Q: A tryptophan, set on a strand among other aromatic residues, marks this site on a bacterial DUF1398 domain-containing protein.

The target is: MNAIELVQGAMKKAEKIRPKVGGFPYLAECMREAGVLKNVWTLPVGQSTFWTSAGVISVTNSPMVSGFHEVPVFDQEALIKALRADQAGQTTFPEFLSATWEAGVISYEADFSERKVTYLGSQGESYVEAYPAVEIH

The starting 74-residue minibinder is: QELADLAITEDEDGNFVIDYEALAKHARGGDAEEYYELIRAKSKEKGLNLSSEEIMIMVHFLLALAAQMEAEEQ

The two are predicted to dock like this:
């Protein structure tokens, strides 16, 4: 199986088992089981990369920010606030992206093998949120 | 709109299901934000509260599949 087939299979399995709320750990555990190691997204250039046991796939979309921009200083409190608001269903996608960018996030990584999501700032700052292992069988 | 109704459905057990191949055929050159909001809206109709993190993975895979399909059509 190639990398796209691994990711697609994980997505299909997750559809059958995820709860209505708090589904990310279930999607991530299906990814982990399938051999998808991590997904990394770089906000300025809109590049997303999946690292899998069957290869690495990358896709570029339109930049999240256009024109001249300086990366904001990393602000962990602002980032946590944005994450909690989105998790509570209080933000639209553009609001979520704007808030994370304004908090100084330049990329994030969902590490399915270690069960961590890492948000990175431009000067080596990081904020890590671990999520639990869940039963998917 | 009509694409959403065809591609985002429920299976016989009531599970929220996405036909990624159907969406990918229309995602080439599309705005990722459009697909984020489409999936979010349809998921709410089916009673799900998907996080932006979940939807980002779904849309990023969708775009990767669309790129692969385009490359194979040469």
């Amino acid at each position: 199986m190639n990398a796209i087939e691994l990711v697609q299979g994980a997505m299909k399995k997750a559809e059958k088992i995820r709860p209505k709320v708090g589904g990310f750990p279930y999607l991530a555990e299906c990814m982990r089981e399938a051999g998808v190691l991590k997904n990394v997204w770089t906000l300025p250039v809109g590049q997303s990369t999946f690292w899998t046991s069957a290869g690495v796939i990358s896709v570029t979309n339109s930049p999240m920010v256009s024109g001249f921009h300086e990366v904001p200083v990393f602000d962990q409190e602002a980032l946590i606030k944005a994450l909690r608001a989105d998790q509570a269903g209080q933000t639209t996608f553009p609001e979520f992206l704007s808030a994370t960018w304004e908090a100084g996030v330049i990329s994030y990584e969902a590490d399915f093998s270690e069960r961590k999501v890492t948000y990175l700032g431009s000067q080596g700052e990081s904020y890590v949120e671990a999520y639990p292992a869940v039963e998917i069988h | 709109q009509e694409l959403a109704d065809l591609a985002i459905t429920e299976d016989e057990d009531g599970n929220f299901v996405i036909d990624y191949e159907a969406l990918a055929k229309h995602a080439r050159g599309g705005d990722a934000e459009e697909y984020y909001e489409l999936i979010r809206a349809k998921s709410k109709e089916k009673g799900l509260n998907l996080s932006s993190e979940e939807i980002m993975i779904m849309v990023h895979f969708l775009l990767a599949l669309a790129a692969q399909m385009e490359a194979e059509e040469q």

How should I read the mutations?

A: Every structure and outcome here is predicted by computation, not measured. Each step mutates the working design, the best so far. Mutated residues are the binder's, and the residues they touch are the target's.

Q: The first step combines F16M, V17D, E53I and H60T. F16's backbone hydrogen-bonds to target R18, V17 grazes E15, E53 contacts F24 and Y119, and H60 lies against W41 and F50 while hydrogen-bonding to S48. What happens?

A: The predicted effect is neutral, so the starting design stays. T60 keeps the S48 bond but leaves W41, I53 meets F24 and V117, and M16 loses R18. D17 pairs with K12 but sits near the like-charged E15. Gains and losses may cancel.

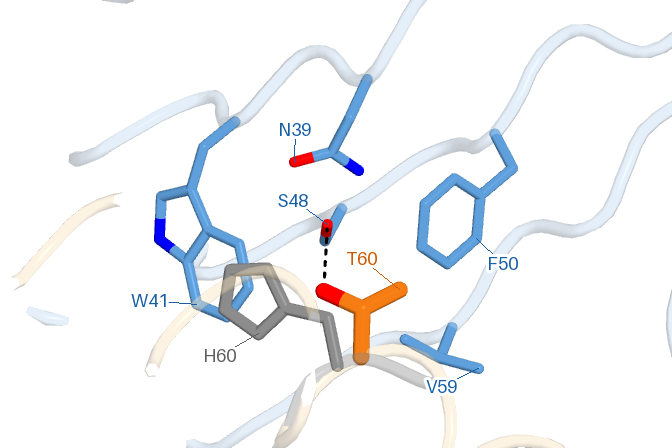
H60T, with the old side chain gray, the new one orange, and target residues including W41, S48 and F50 blue. In every panel, a dashed line is a polar contact in that particular model; the description keeps to bonds found in a majority of the models.

Q: What about E33Y, R40Y, G47N and L50R? In helix 3, E33 rests on target F93 and P94, and R40 forms a salt bridge with D86. Loop residues G47 and L50 skim K20 and R18.

A: The set is computed to be strongly unfavorable. Y33 still reaches F93, but Y40 trades the salt bridge for contact with T92, and R50 pairs with E15 while approaching positive R18. Poorer charge matching may contribute, though no mutation is isolated.

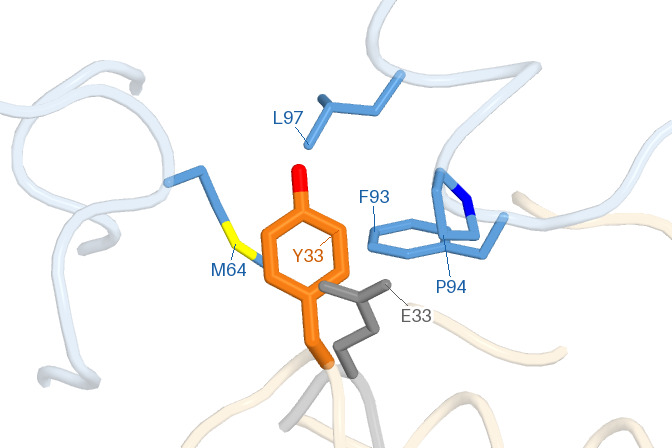
E33Y beside target M64, F93, P94 and L97.

Q: Loop residue L48 leans on target K20. How does L48V fare?

A: It is computed to be neutral and is not kept. Valine still reaches K20, so the shorter side chain seems sufficient.

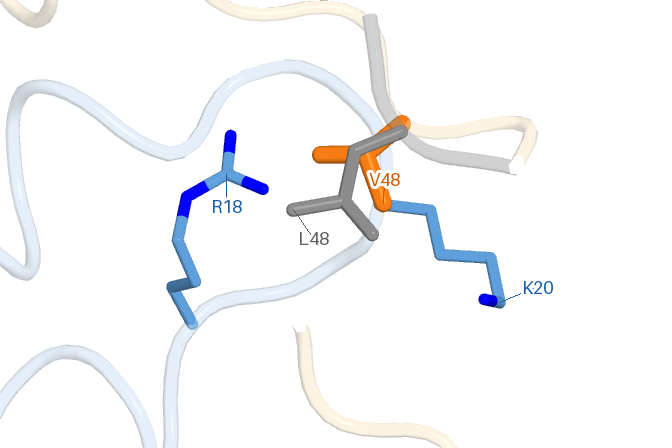
L48V near target R18 and K20.

Q: In helix 4, A64 sits against target V59. What does A64G do?

A: The predicted effect is strongly negative. G64 hardly reaches V59. Removing the methyl group probably costs packing, and glycine may also loosen the helix.

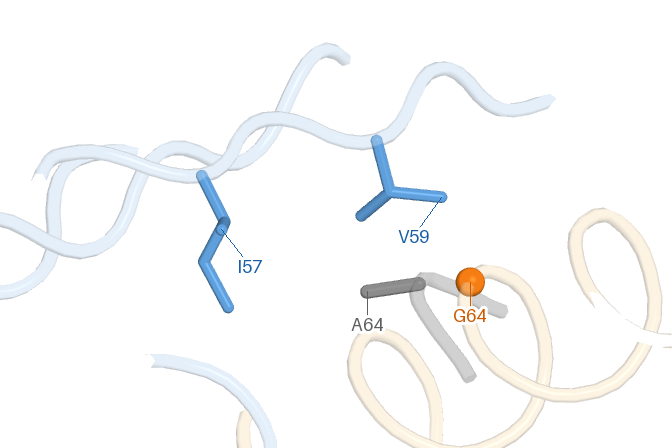
A64G with target I57 and V59.

Q: Next come I18F, G30S, F61L and L63A. I18's backbone bonds to target E15, F61 covers I4, V7 and Q8, and L63 contacts N61, which G30 brushes. The result?

A: Together they are computed to be neutral, and none is retained. F18 keeps the backbone bond, S30 has no lasting contact, L61 meets V7, Q8 and M11, and A63 meets V59. Leucine may be an adequate nonpolar substitute against that target helix.

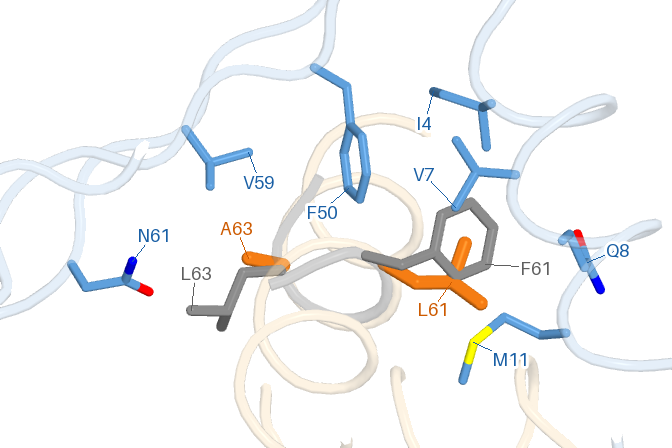
F61L and L63A among target V7, Q8, M11, V59 and N61.

Q: And S51V, E53I, M58Q and A64G? S51 lightly touches target F24 and D86, E53 contacts F24 and Y119, M58 meets M11, and A64 meets V59.

A: This combination is computed to be highly unfavorable. No reliable binding arrangement emerges, so contacts cannot explain it. A64G is a suspect, given its effect alone.

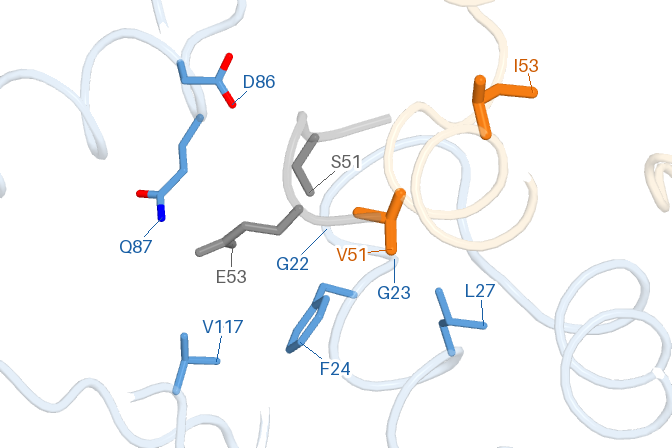
E53I and S51V, laid onto the earlier design's pose, near target F24, D86 and Q87.

Q: What of E53I alone? The glutamate, in helix 4, lies against target F24 and hydrogen-bonds to Y119.

A: The predicted effect is positive, and E53I enters the working design. Isoleucine nestles among F24, F96 and Y108, an aromatic pocket that probably suits a nonpolar group better than a charge. Its companions in the earlier combinations may have masked the benefit.

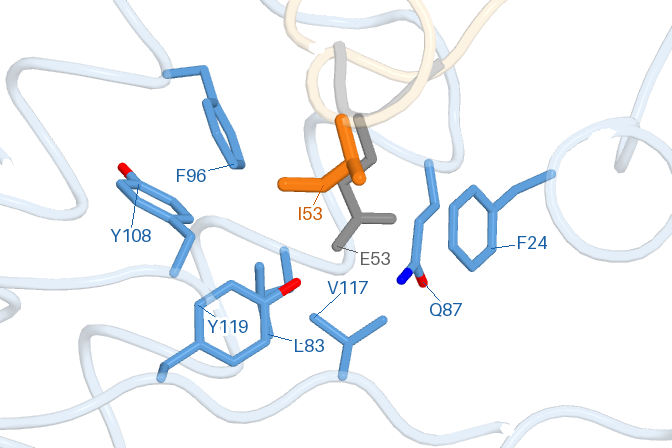
E53I among target F24, F96, Y108 and Y119.

Q: A turn along the helix, binder I57 touches target F50 and F112. Does I57M matter?

A: Its predicted effect is about neutral, so isoleucine stays. Methionine additionally reaches F24, L27 and N39, but the wider contact brings no evident gain here.

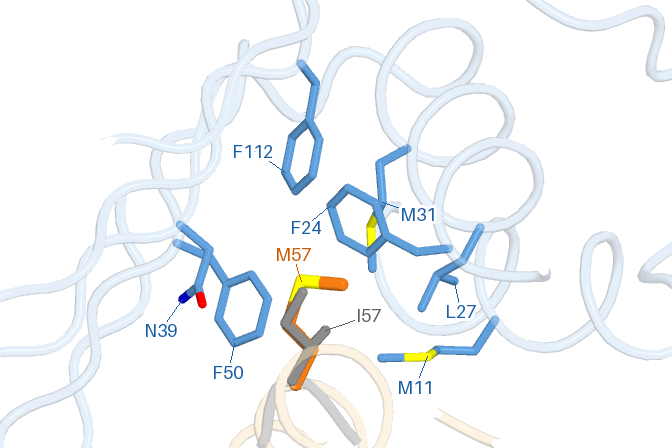
I57M with target F24, L27, N39, F50 and F112.

Q: Consider N15D, Y36I, S52M and F61L. N15 grazes target E15 and K16, Y36 rests on F93, S52 hydrogen-bonds to D86 through both backbone and side chain, and F61 spans I4, V7, Q8, M11 and F50.

A: Here the predicted effect is large and negative. D15 remains marginal, I36 keeps F93, L61 loses I4 and F50, and M52 bonds to D86 only through its backbone. The missing serine hydroxyl is a plausible cause, but these mutations cannot be separated.

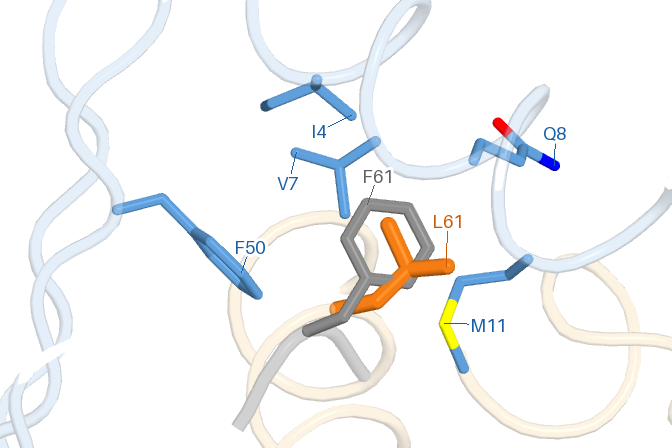
F61L facing target I4, V7, Q8, M11 and F50.

Q: In helix 2, E21 hydrogen-bonds to target Q8. What follows from E21T?

A: Essentially no change is predicted, and it is set aside. T21 only brushes Q8, suggesting that the bond contributes little.

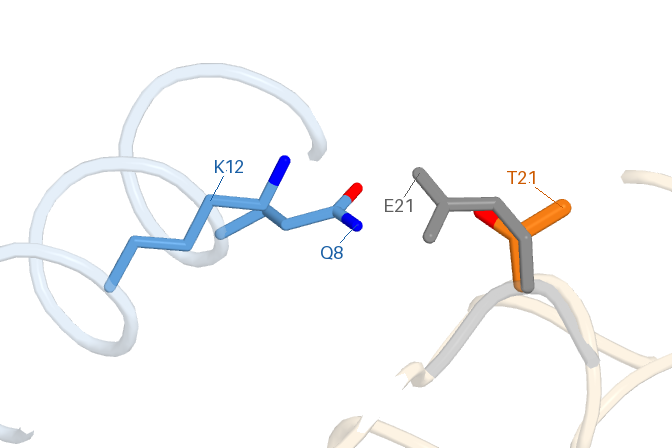
E21T near target Q8 and K12.

Q: E54, in helix 4, fits against target G23, F24 and L27 and hydrogen-bonds to the F24 backbone. How about E54W?

A: That is computed to be very unfavorable. Tryptophan keeps those neighbors and adds R18, but loses the hydrogen bond. A bulky ring probably fits poorly where a slimmer polar group meets the backbone.

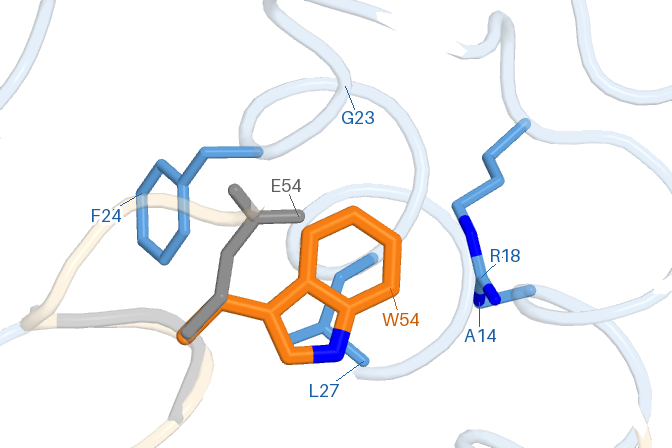
E54W beside target R18, G23, F24 and L27.

Q: And H60E? The histidine, also in helix 4, covers target W41, S48 and F50 and bonds to S48.

A: The predicted effect is negative. E60 keeps the same packing partners but hydrogen-bonds to N61 instead. Losing the S48 bond, or placing a charge on this largely nonpolar strand surface, may be the cost.

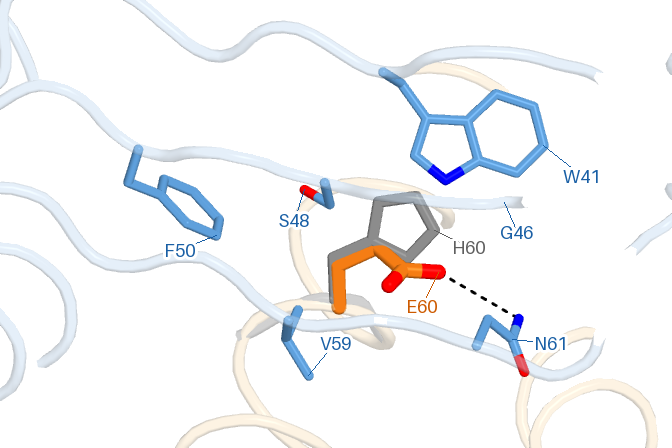
H60E with target W41, S48, F50 and N61.

Q: Returning to E54, with its packing around target F24 and its bond to that backbone, what does E54Q do?

A: It is computed to be neutral, and glutamate remains. Glutamine preserves both the packing and the bond, so shape and hydrogen bonding appear to matter more than charge.

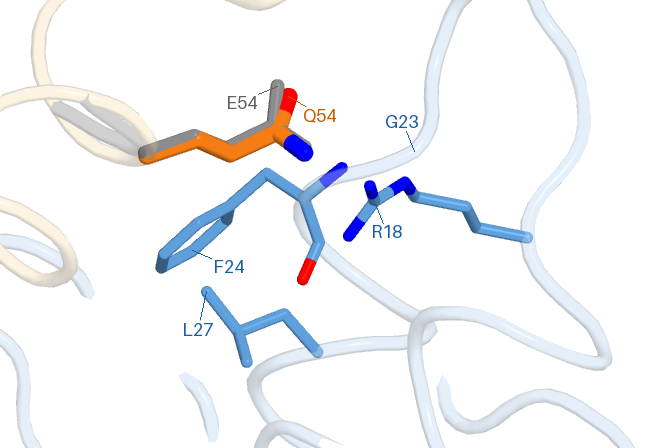
E54Q beside target R18, G23, F24 and L27.

Q: Now take D31L, M56Q, H60M and L65D. D31 has no stable partner, M56 lies on target W41 and F93, H60 contacts W41, S48 and F50, and L65 skims I4.

A: The group is computed to be strongly unfavorable. Q56 gains hydrogen bonds to N39, S48 and Y108, M60 lacks the S48 bond, and L31 and D65 make only glancing contact. The new bonds may not repay burying a polar group beside aromatic rings, although any of the mutations could contribute.

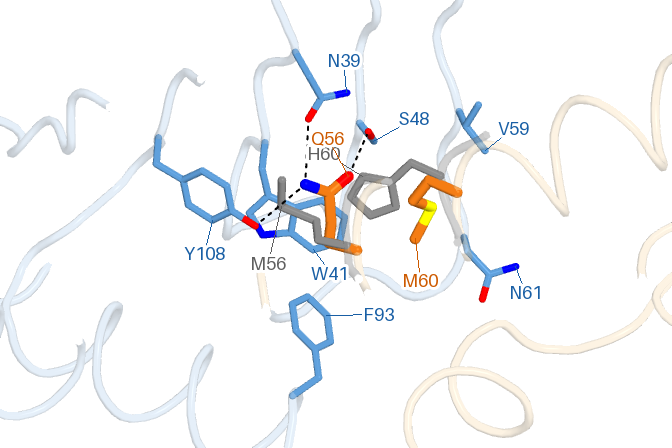
H60M and M56Q among target N39, W41, S48, F93 and Y108.

Q: What about F16M, K46F, I57M and H60T? The backbones of F16 and K46 bond to target R18 and K20 respectively, binder I57 touches F50 and F112, and H60 contacts W41, S48 and F50.

A: This step is computed to be favorable, and all four join the working design. M16 loses the R18 bond, while F46 keeps the K20 bond. M57 extends to F24, L27 and N39, and T60 bonds to S48 while touching F50 and V59. I57M alone and an earlier set containing F16M and H60T are both neutral, so the gain may come from K46F or from the combination. The contacts do not settle which.

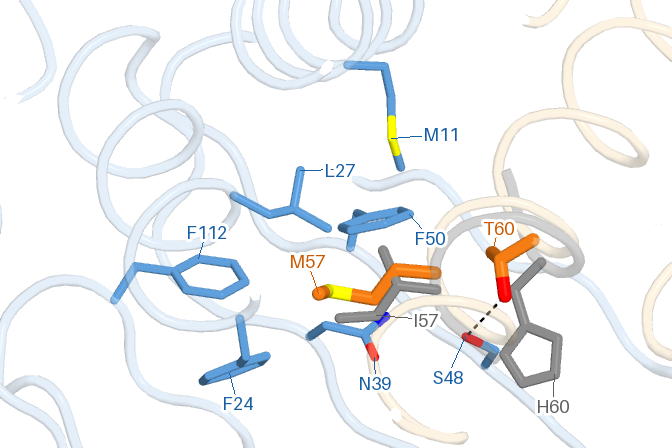
I57M and H60T with target F24, L27, N39, S48 and F50.

Q: Early in helix 4, S52 hydrogen-bonds to target D86 and touches F96. How does S52T fare?

A: The predicted effect is neutral, so serine stays. Threonine keeps the same contacts, consistent with a hydroxyl being the useful feature.

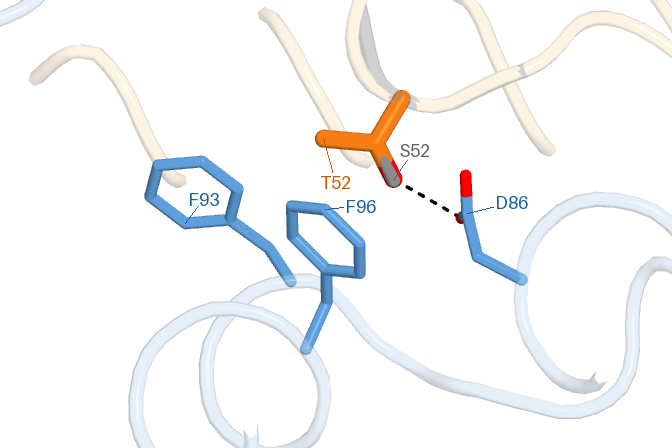
S52T near target D86, F93 and F96.

Q: Which design comes out best overall?

A: The predictions favor the one carrying F16M, K46F, E53I, I57M and H60T. It improves on the start, and its interface is modelled with confidence.

Its sequence is: QELADLAITEDEDGNMVIDYEALAKHARGGDAEEYYELIRAKSKEFGLNLSSIEIMMMVTFLLALAAQMEAEEQ

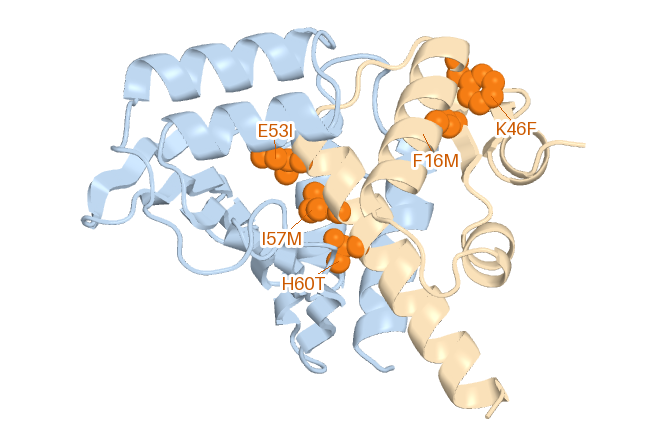
The whole final complex, with the target pale blue, the binder pale orange, and side chains that differ from the start as orange spheres.

Q: What does this target want from a binder?

A: The predictions favor an interface carried by binder helix 4, with nonpolar side chains facing the target's aromatic residues. Isoleucine at 53, beside target F24 and Y108, is the clearest case. The best design also places M56 on target W41 and F93, M57 on F50 and F112, and F61 along the target's first helix.

Among these, they favor well-placed polar groups: serine or threonine at 52 for target D86, glutamate or glutamine at 54 for the target's F24 backbone, and threonine or histidine at 60 for target S48. Binder R40 adds a salt bridge to D86, though its value is never isolated.

They disfavor tryptophan at 54, glutamate at 60 and glycine at 64. With less certainty, because the evidence comes from combinations, they also argue against removing the hydroxyl at 52 or making 56 polar.